Q: The target is a HEPN domain-containing protein from Deinococcus, with this sequence: MGNKHAHVEKAQRNEAALSRFNFEPDLYEWYITVSFYASVHWLRAFLAVGGRGLREEVHYDQFPHQVREVYRAHFGQNAQAAETALNAFQIIKKLSQRARYGCESPAWYARETGTADAALKTVRDFVTGHGVEP

The starting design is a 78-residue minibinder: SEELERLRRKRRRFLSDFKEFAASIFRKSGGDEFAERVDKFYDENIDSVDPSDEEEFDRMFEEMLDILLEFLEERERQ

Predicted structure:
Amino acid sequence: MGNKHAHVEKAQRNEAALSRFNFEPDLYEWYITVSFYASVHWLRAFLAVGGRGLREEVHYDQFPHQVREVYRAHFGQNAQAAETALNAFQIIKKLSQRARYGCESPAWYARETGTADAALKTVRDFVTGHGVEP
Amino acid sequence: SEELERLRRKRRRFLSDFKEFAASIFRKSGGDEFAERVDKFYDENIDSVDPSDEEEFDRMFEEMLDILLEFLEERERQ
Repeated sequence: MGNKHAHVEKAQRNEAALSRFNFEPDLYEWYITVSFYASVHWLRAFLAVGGRGLREEVHYDQFPHQVREVYRAHFGQNAQAAETALNAFQIIKKLSQRARYGCESPAWYARETGTADAALKTVRDFVTGHGVEP
Repeated sequence: SEELERLRRKRRRFLSDFKEFAASIFRKSGGDEFAERVDKFYDENIDSVDPSDEEEFDRMFEEMLDILLEFLEERERQ
């Protein structure tokens, strides 16, 4: 199994785990955090298409640079799709940081699980639409 | 530095709360070995995590999540 497949499997495991955290507000901080990790694994799978996803030192803070490089090298014509996915990734990354470290209201958690779902879907759709099949 | 100490306490609280959540699931479902495993992992690693290094925190959290998911997947196969 290649590195791409390993990251697809991990992304799918994290997505499947979300149902374990979506039935009580007390669990939403973990829901949002697990959604973020799923998005990280989706993007690592995308980077593996370009030979970048196996580097142990590729921090997710480097994903904007790395995703753009892989996209330009392999897909070229549709740069807006990469930017849309990276914007979604930043949204869910920020949500995860606020969920873990912030003092947010129950209403914030209830609303932002939906935002995390949408951002994760955007990242997944980008990755699966550009050379990574589940 | 007071801000750094507050962040360190929040990160530690978050990891401890997740460990206890996972351990509770294990103990309720006959998974005492998994509860011991996640407790041991937490105890062995929590003091070595750099509180200013978010990647070390993320890695530690994801490892505990893997333990939980392994347990749940095993139970679903039965």

How does it sit on the target?

A: All structures and binding effects here are computed estimates, with no experimental test behind them. The binder lays helices 1 and 3 against a mostly helical surface. Its Phe14, Phe18, Phe21 and Phe61 gather around target Trp30, while its Leu7, Lys10 and Arg11 meet target Tyr101. Acidic side chains along helix 3 pair with the target's Lys10, Arg13, Arg20 and Arg100.

Q: What happens in the first trial, with Phe14His and Glu55Ala in the binder?

A: The pair is predicted to destabilize the complex greatly relative to the parent sequence, meaning the best design so far. Phe14 rests against target Glu29, Trp30, Thr33 and Arg100. Histidine hydrogen-bonds to Glu29 but loses Thr33, Ala55 gives up a hydrogen bond to target His59, and the binder shifts. Neither swap is kept.

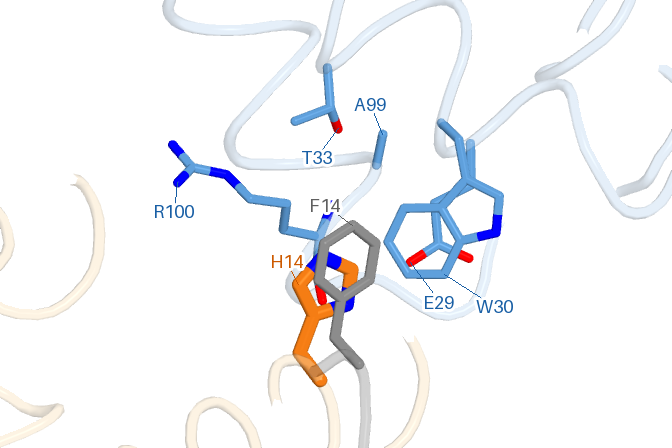
Phe14His beside target Glu29, Trp30, Thr33 and Arg100, with the old side chain gray, the new one orange and target residues blue. Throughout, dashed lines are the polar contacts of just the one model drawn; the text goes by what most predictions agree on, which may be fewer bonds.

Q: How about Lys10Thr with Asp17Glu, both in helix 1?

A: They are predicted to destabilize the complex. Thr10 still touches target Tyr101 but lacks lysine's hydrogen bond to its backbone. Glu17 stays against target Trp30 and brings its negative charge near target Glu29, so repulsion may contribute.

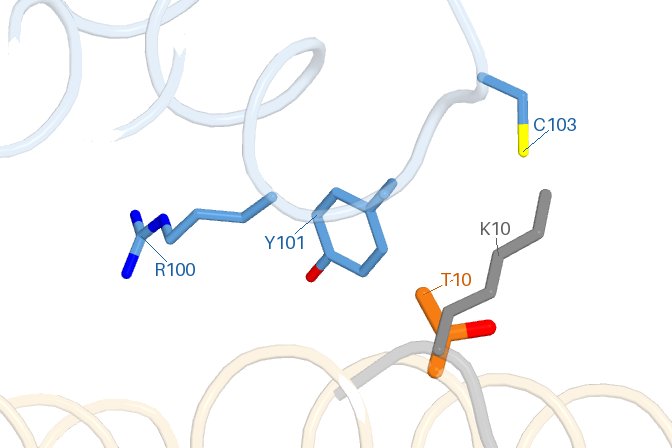
Lys10Thr with target Arg100, Tyr101 and Cys103.

Q: And Phe14His by itself?

A: Strong destabilization is predicted. Histidine hydrogen-bonds to the backbone of target Arg100 and touches Tyr101, leaving Glu29, Trp30 and Thr33 behind. The smaller, more polar ring seems a poor substitute for phenylalanine's broad nonpolar face, even with a new hydrogen bond.

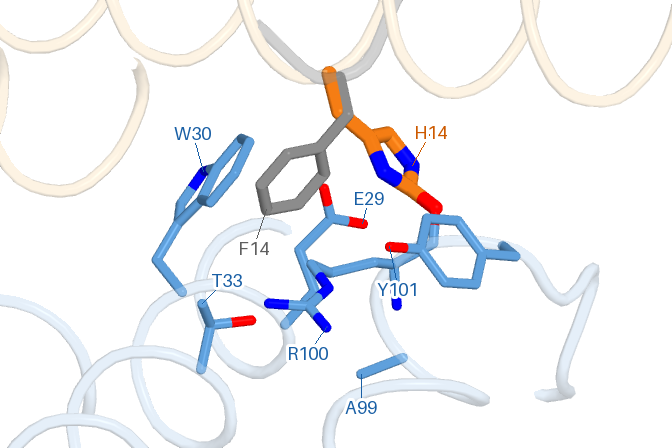
Phe14His among target Glu29, Trp30, Thr33, Arg100 and Tyr101.

Q: What do Glu73Arg and Glu76Asn do in helix 3?

A: Together they are predicted to destabilize the complex. The glutamates form salt bridges with target Arg13 and Arg20, respectively. Arg73 finds no lasting partner, and Asn76 offers Arg20 only a hydrogen bond. This basic stretch of the target probably prefers acidic neighbors.

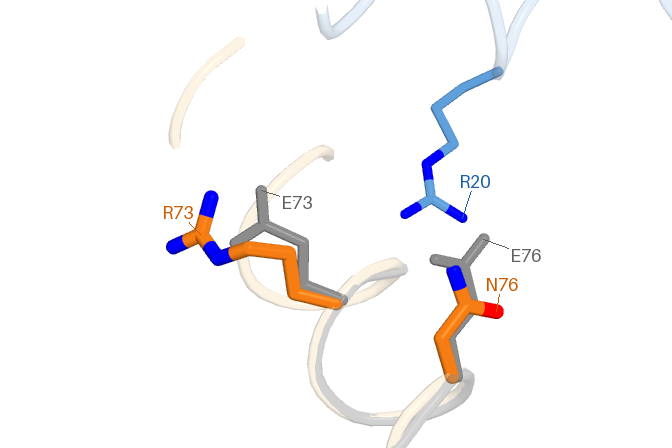
Glu73Arg and Glu76Asn near target Arg20, with the old binder laid onto the new pose.

Q: What about Leu72Phe?

A: This swap is predicted to stabilize the complex, and it joins the parent sequence. Both side chains lie against target Arg20 from helix 3, so no new partner explains the gain. An aromatic ring may simply offer a broader surface to arginine's flat, charged end.

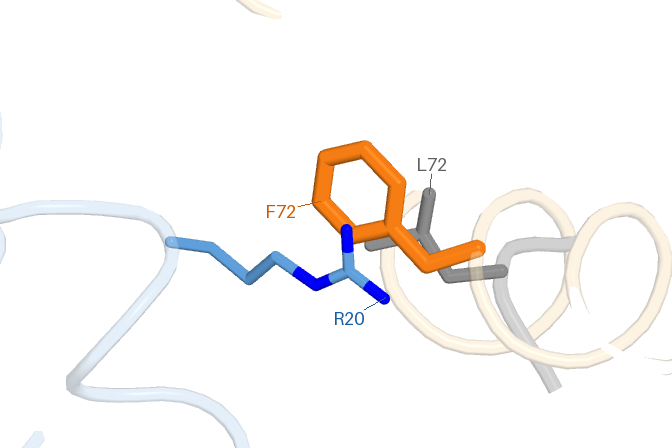
Leu72Phe beside target Arg20.

Q: With Phe72 in place, how do Glu62Asp and Glu73Pro fare?

A: The prediction is a greatly destabilized complex. Glu62 leans on target Tyr37 and hydrogen-bonds to His41, whereas the shorter aspartate hardly reaches the target. Pro73 loses the salt bridge to target Arg13, and proline also tends to disrupt helices. Either swap could be responsible.

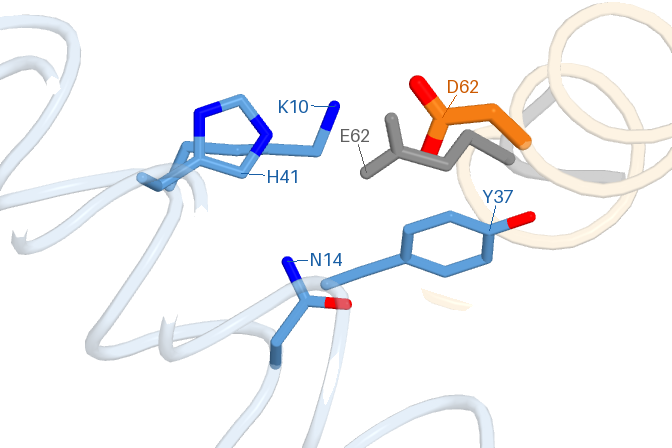
Glu62Asp with target Lys10, Asn14, Tyr37 and His41.

Q: What comes of Phe14Leu with Leu68Val?

A: They are predicted to destabilize the complex severely. The binder cannot be placed reliably, so its new contacts are unknown. In the parent sequence Leu68 only grazes target Phe21, while Phe14 is well packed around target Trp30. Losing the ring is the likelier cause, though the trial doesn't separate them.

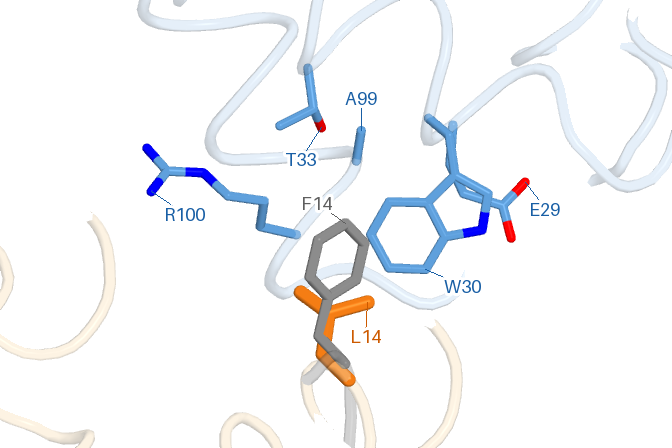
Phe14Leu with target Glu29, Trp30, Thr33 and Arg100.

Q: And Glu62Asp paired with Glu76Arg?

A: A large destabilization is predicted here too. Asp62 trades target Tyr37 and His41 for a salt bridge with target Lys10, and Arg76 loses the pairing with target Arg20. The binder shifts, and its Arg11 leaves target Tyr101. The new salt bridge apparently cannot cover these losses.

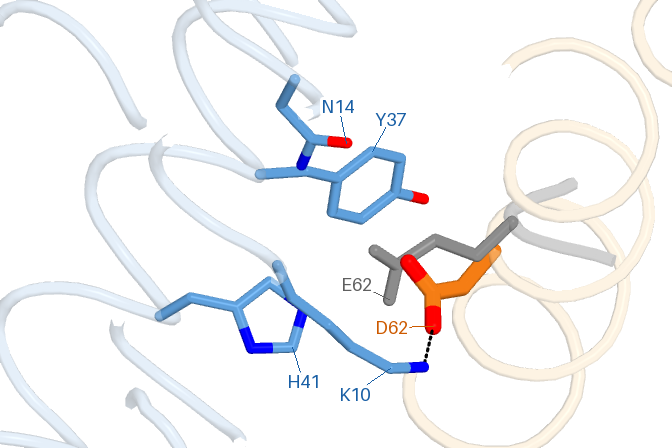
Glu62Asp near target Lys10, Asn14, Tyr37 and His41.

Q: What about Glu54Asn and Glu62Lys?

A: These are predicted to destabilize the complex sharply, leaving no trustworthy bound arrangement. They remove the charge that pairs Glu54 with target Arg100 and the glutamate that reaches target His41. Lysine might also be repelled by nearby target Lys10, but that is inference.

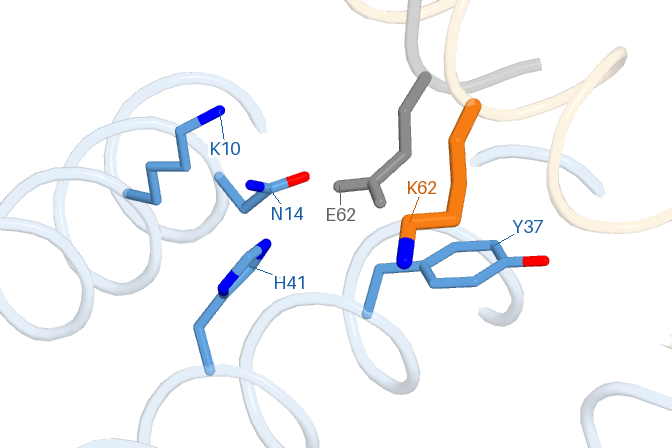
Glu62Lys with target Lys10, Asn14, Tyr37 and His41.

Q: How does the trial of Phe18Leu and Glu70Gln turn out?

A: The complex is predicted to be much destabilized. Binder Phe18 spans target Phe21 and Trp30, while leucine reaches only Trp30. Position 70 just brushes target Arg13 before and after, which points tentatively to lost aromatic packing at 18.

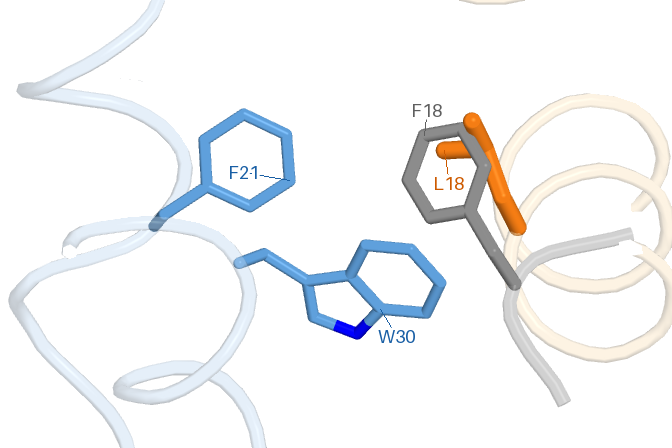
Phe18Leu beside target Phe21 and Trp30.

Q: And Lys10Leu with Glu70Asp?

A: The pair is predicted to stabilize the complex, and both swaps enter the parent sequence. Leu10 loses the backbone hydrogen bond to target Tyr101 but keeps a nonpolar surface against that residue. Asp70 forms a salt bridge with target Arg13, which glutamate scarcely touches. Either could supply the gain, and the old hydrogen bond looks dispensable.

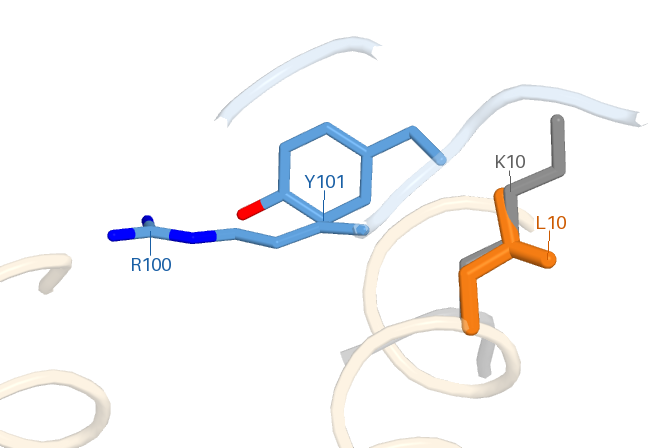
Lys10Leu beside target Arg100 and Tyr101.

Q: From there, what do Arg11Asn and Leu69Ala do?

A: Predicted stability is about unchanged, so the parent sequence stays. Arg11 lies against target Tyr101 and hydrogen-bonds to it, and Leu69 covers target Arg13 and Ala17. Both replacements make only glancing contact, suggesting these interactions contribute little here.

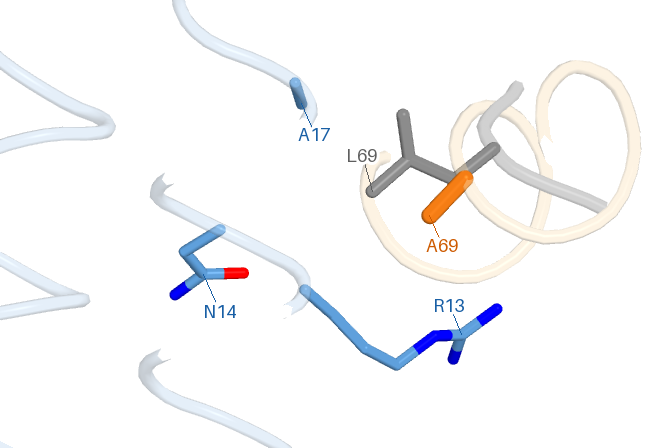
Leu69Ala with target Arg13, Asn14 and Ala17.

Q: What if Leu69Ala comes with Phe21Val instead?

A: Again the prediction hardly moves, and neither is kept. Binder Phe21 touches target Phe21, Leu27 and Trp30, while valine retains only Trp30. Ala69 loses target Ala17, but binder Phe72 now reaches it, which may partly compensate.

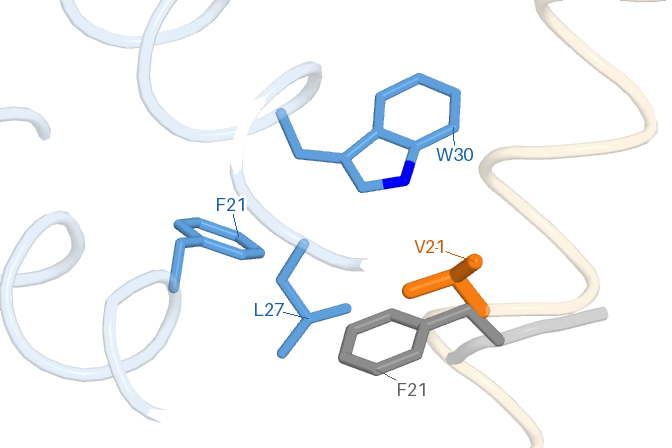
Binder swap Phe21Val with target Phe21, Leu27 and Trp30.

Q: What does Ile25Phe do in helix 1?

A: It is predicted to destabilize the complex. Neither side chain touches the target consistently, so direct contacts don't explain this. Elsewhere, binder Phe14, Phe18 and Phe61 lose target Glu29, Phe21 and Trp30, respectively. The added bulk may disturb how the binder presents those rings.

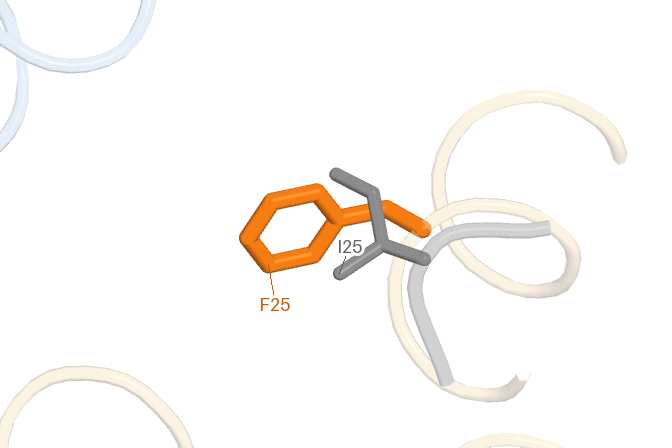
Ile25Phe, with no target residue close enough to be drawn.

Q: And Arg11Asn alone?

A: It leaves predicted stability essentially level and is not carried forward. Asparagine gives up both the packing and the hydrogen bond with target Tyr101. With no second swap to mask a cost, arginine looks replaceable here.

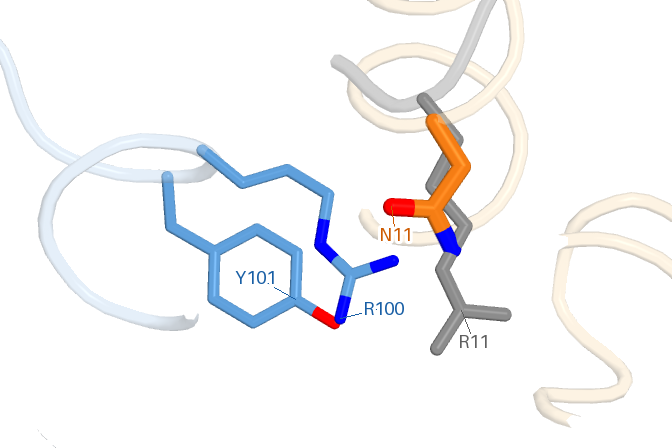
Arg11Asn beside target Arg100 and Tyr101.

Q: How does Phe14Ile fare?

A: It is predicted to destabilize the complex strongly. Isoleucine keeps target Trp30 and Arg100 and adds Tyr101, but misses Glu29 and Thr33. Binder Leu7, Phe18 and Phe61 also lose contacts. Taken with histidine and leucine, this suggests the site needs a side chain that is both aromatic and nonpolar.

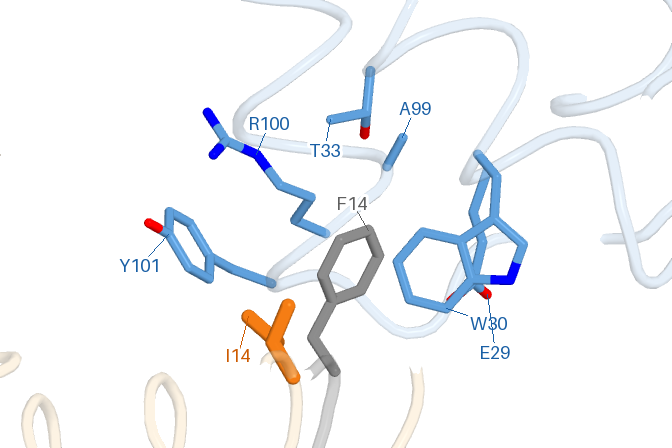
Phe14Ile among target Glu29, Trp30, Thr33, Arg100 and Tyr101.

Q: What about combining Ile25Phe and Leu69Ala?

A: Heavy destabilization is predicted. Phe25 still has no regular target partner, Ala69 keeps target Arg13 but loses Ala17, and binder Arg11 approaches the like charge of target Arg100. The drop exceeds that of Ile25Phe alone, so trimming Leu69 may matter once the binder is already perturbed.

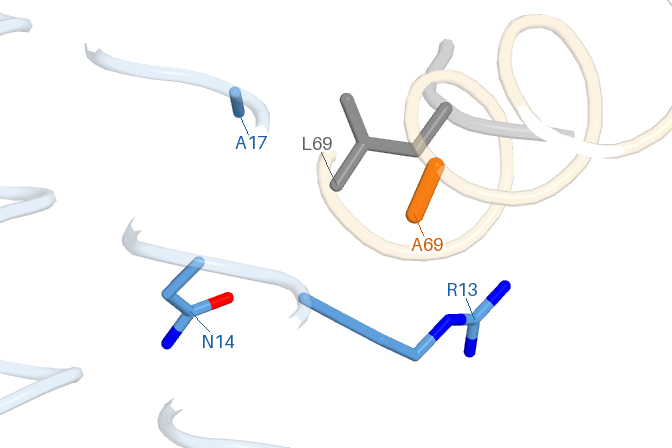
Leu69Ala near target Arg13, Asn14 and Ala17.

Q: What happens with Phe57Asp in helix 3?

A: That swap is predicted to destabilize the complex greatly. Phe57 lies against target Arg100. Aspartate hydrogen-bonds to target Tyr101 instead and forms no salt bridge with the arginine. From this position, a ring seems to serve Arg100 better than an opposite charge does.

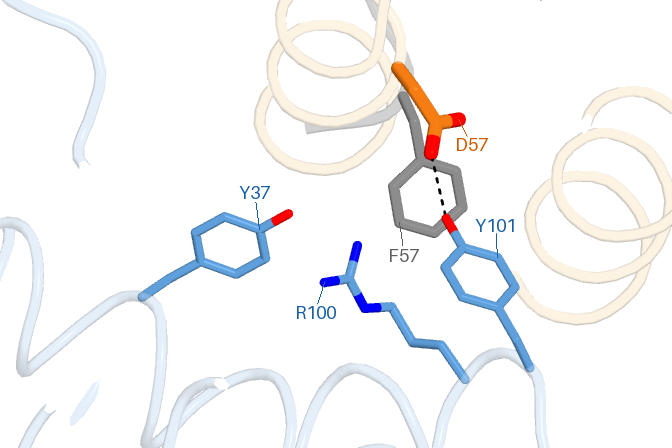
Phe57Asp with target Tyr37, Arg100 and Tyr101.

Q: And Phe61Ile with Glu62Asp?

A: They are predicted to destabilize the complex severely, with no dependable placement of the binder. In the parent sequence Phe61 nestles among target Trp30, Thr33, Val34 and Tyr37, and Glu62 reaches Tyr37 and His41. Shrinking both plausibly undermines the middle of the interface, though their shares are unknown.

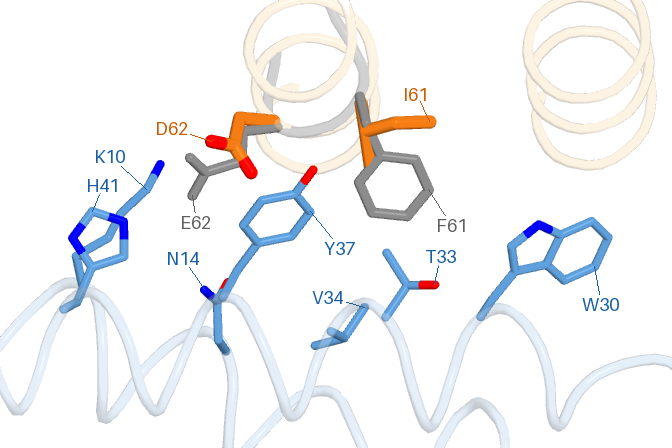
Phe61Ile and Glu62Asp near target Trp30, Thr33, Val34, Tyr37 and His41, with the variant laid onto the earlier design's pose.

Q: Which design comes out best overall?

A: The one carrying Lys10Leu, Glu70Asp and Leu72Phe. Together these are predicted to stabilize the complex greatly compared with the start, and the interface is modeled with confidence. Its sequence is: SEELERLRRLRRRFLSDFKEFAASIFRKSGGDEFAERVDKFYDENIDSVDPSDEEEFDRMFEEMLDILLDFFEERERQ

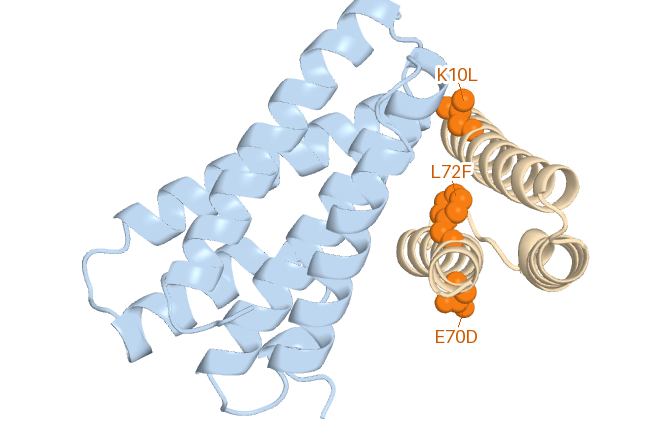
The whole final complex, with the target pale blue, the binder pale orange and the side chains that differ from the start as orange spheres.

Q: So what does this target want from a binder?

A: The predictions favor an aromatic center, with binder Phe14, Phe18 and Phe61 around target Trp30 and binder Phe57 against target Arg100. Single swaps support positions 14 and 57, while the evidence for 18 and 61 comes from pairs. Along helix 3 they favor glutamate at 62, long enough to reach target His41, and acids at 70, 73 and 76 facing target Arg13 and Arg20, though none of these is changed in isolation. Phenylalanine at 72 suits target Arg20, and leucine at 10 fits beside target Tyr101.

Binder positions 11, 21 and 69 appear more forgiving of smaller side chains, although that tolerance can depend on other swaps. The predictions argue against smaller or polar replacements for the central rings, positive charge or proline in place of the helix 3 acids, and extra bulk at position 25.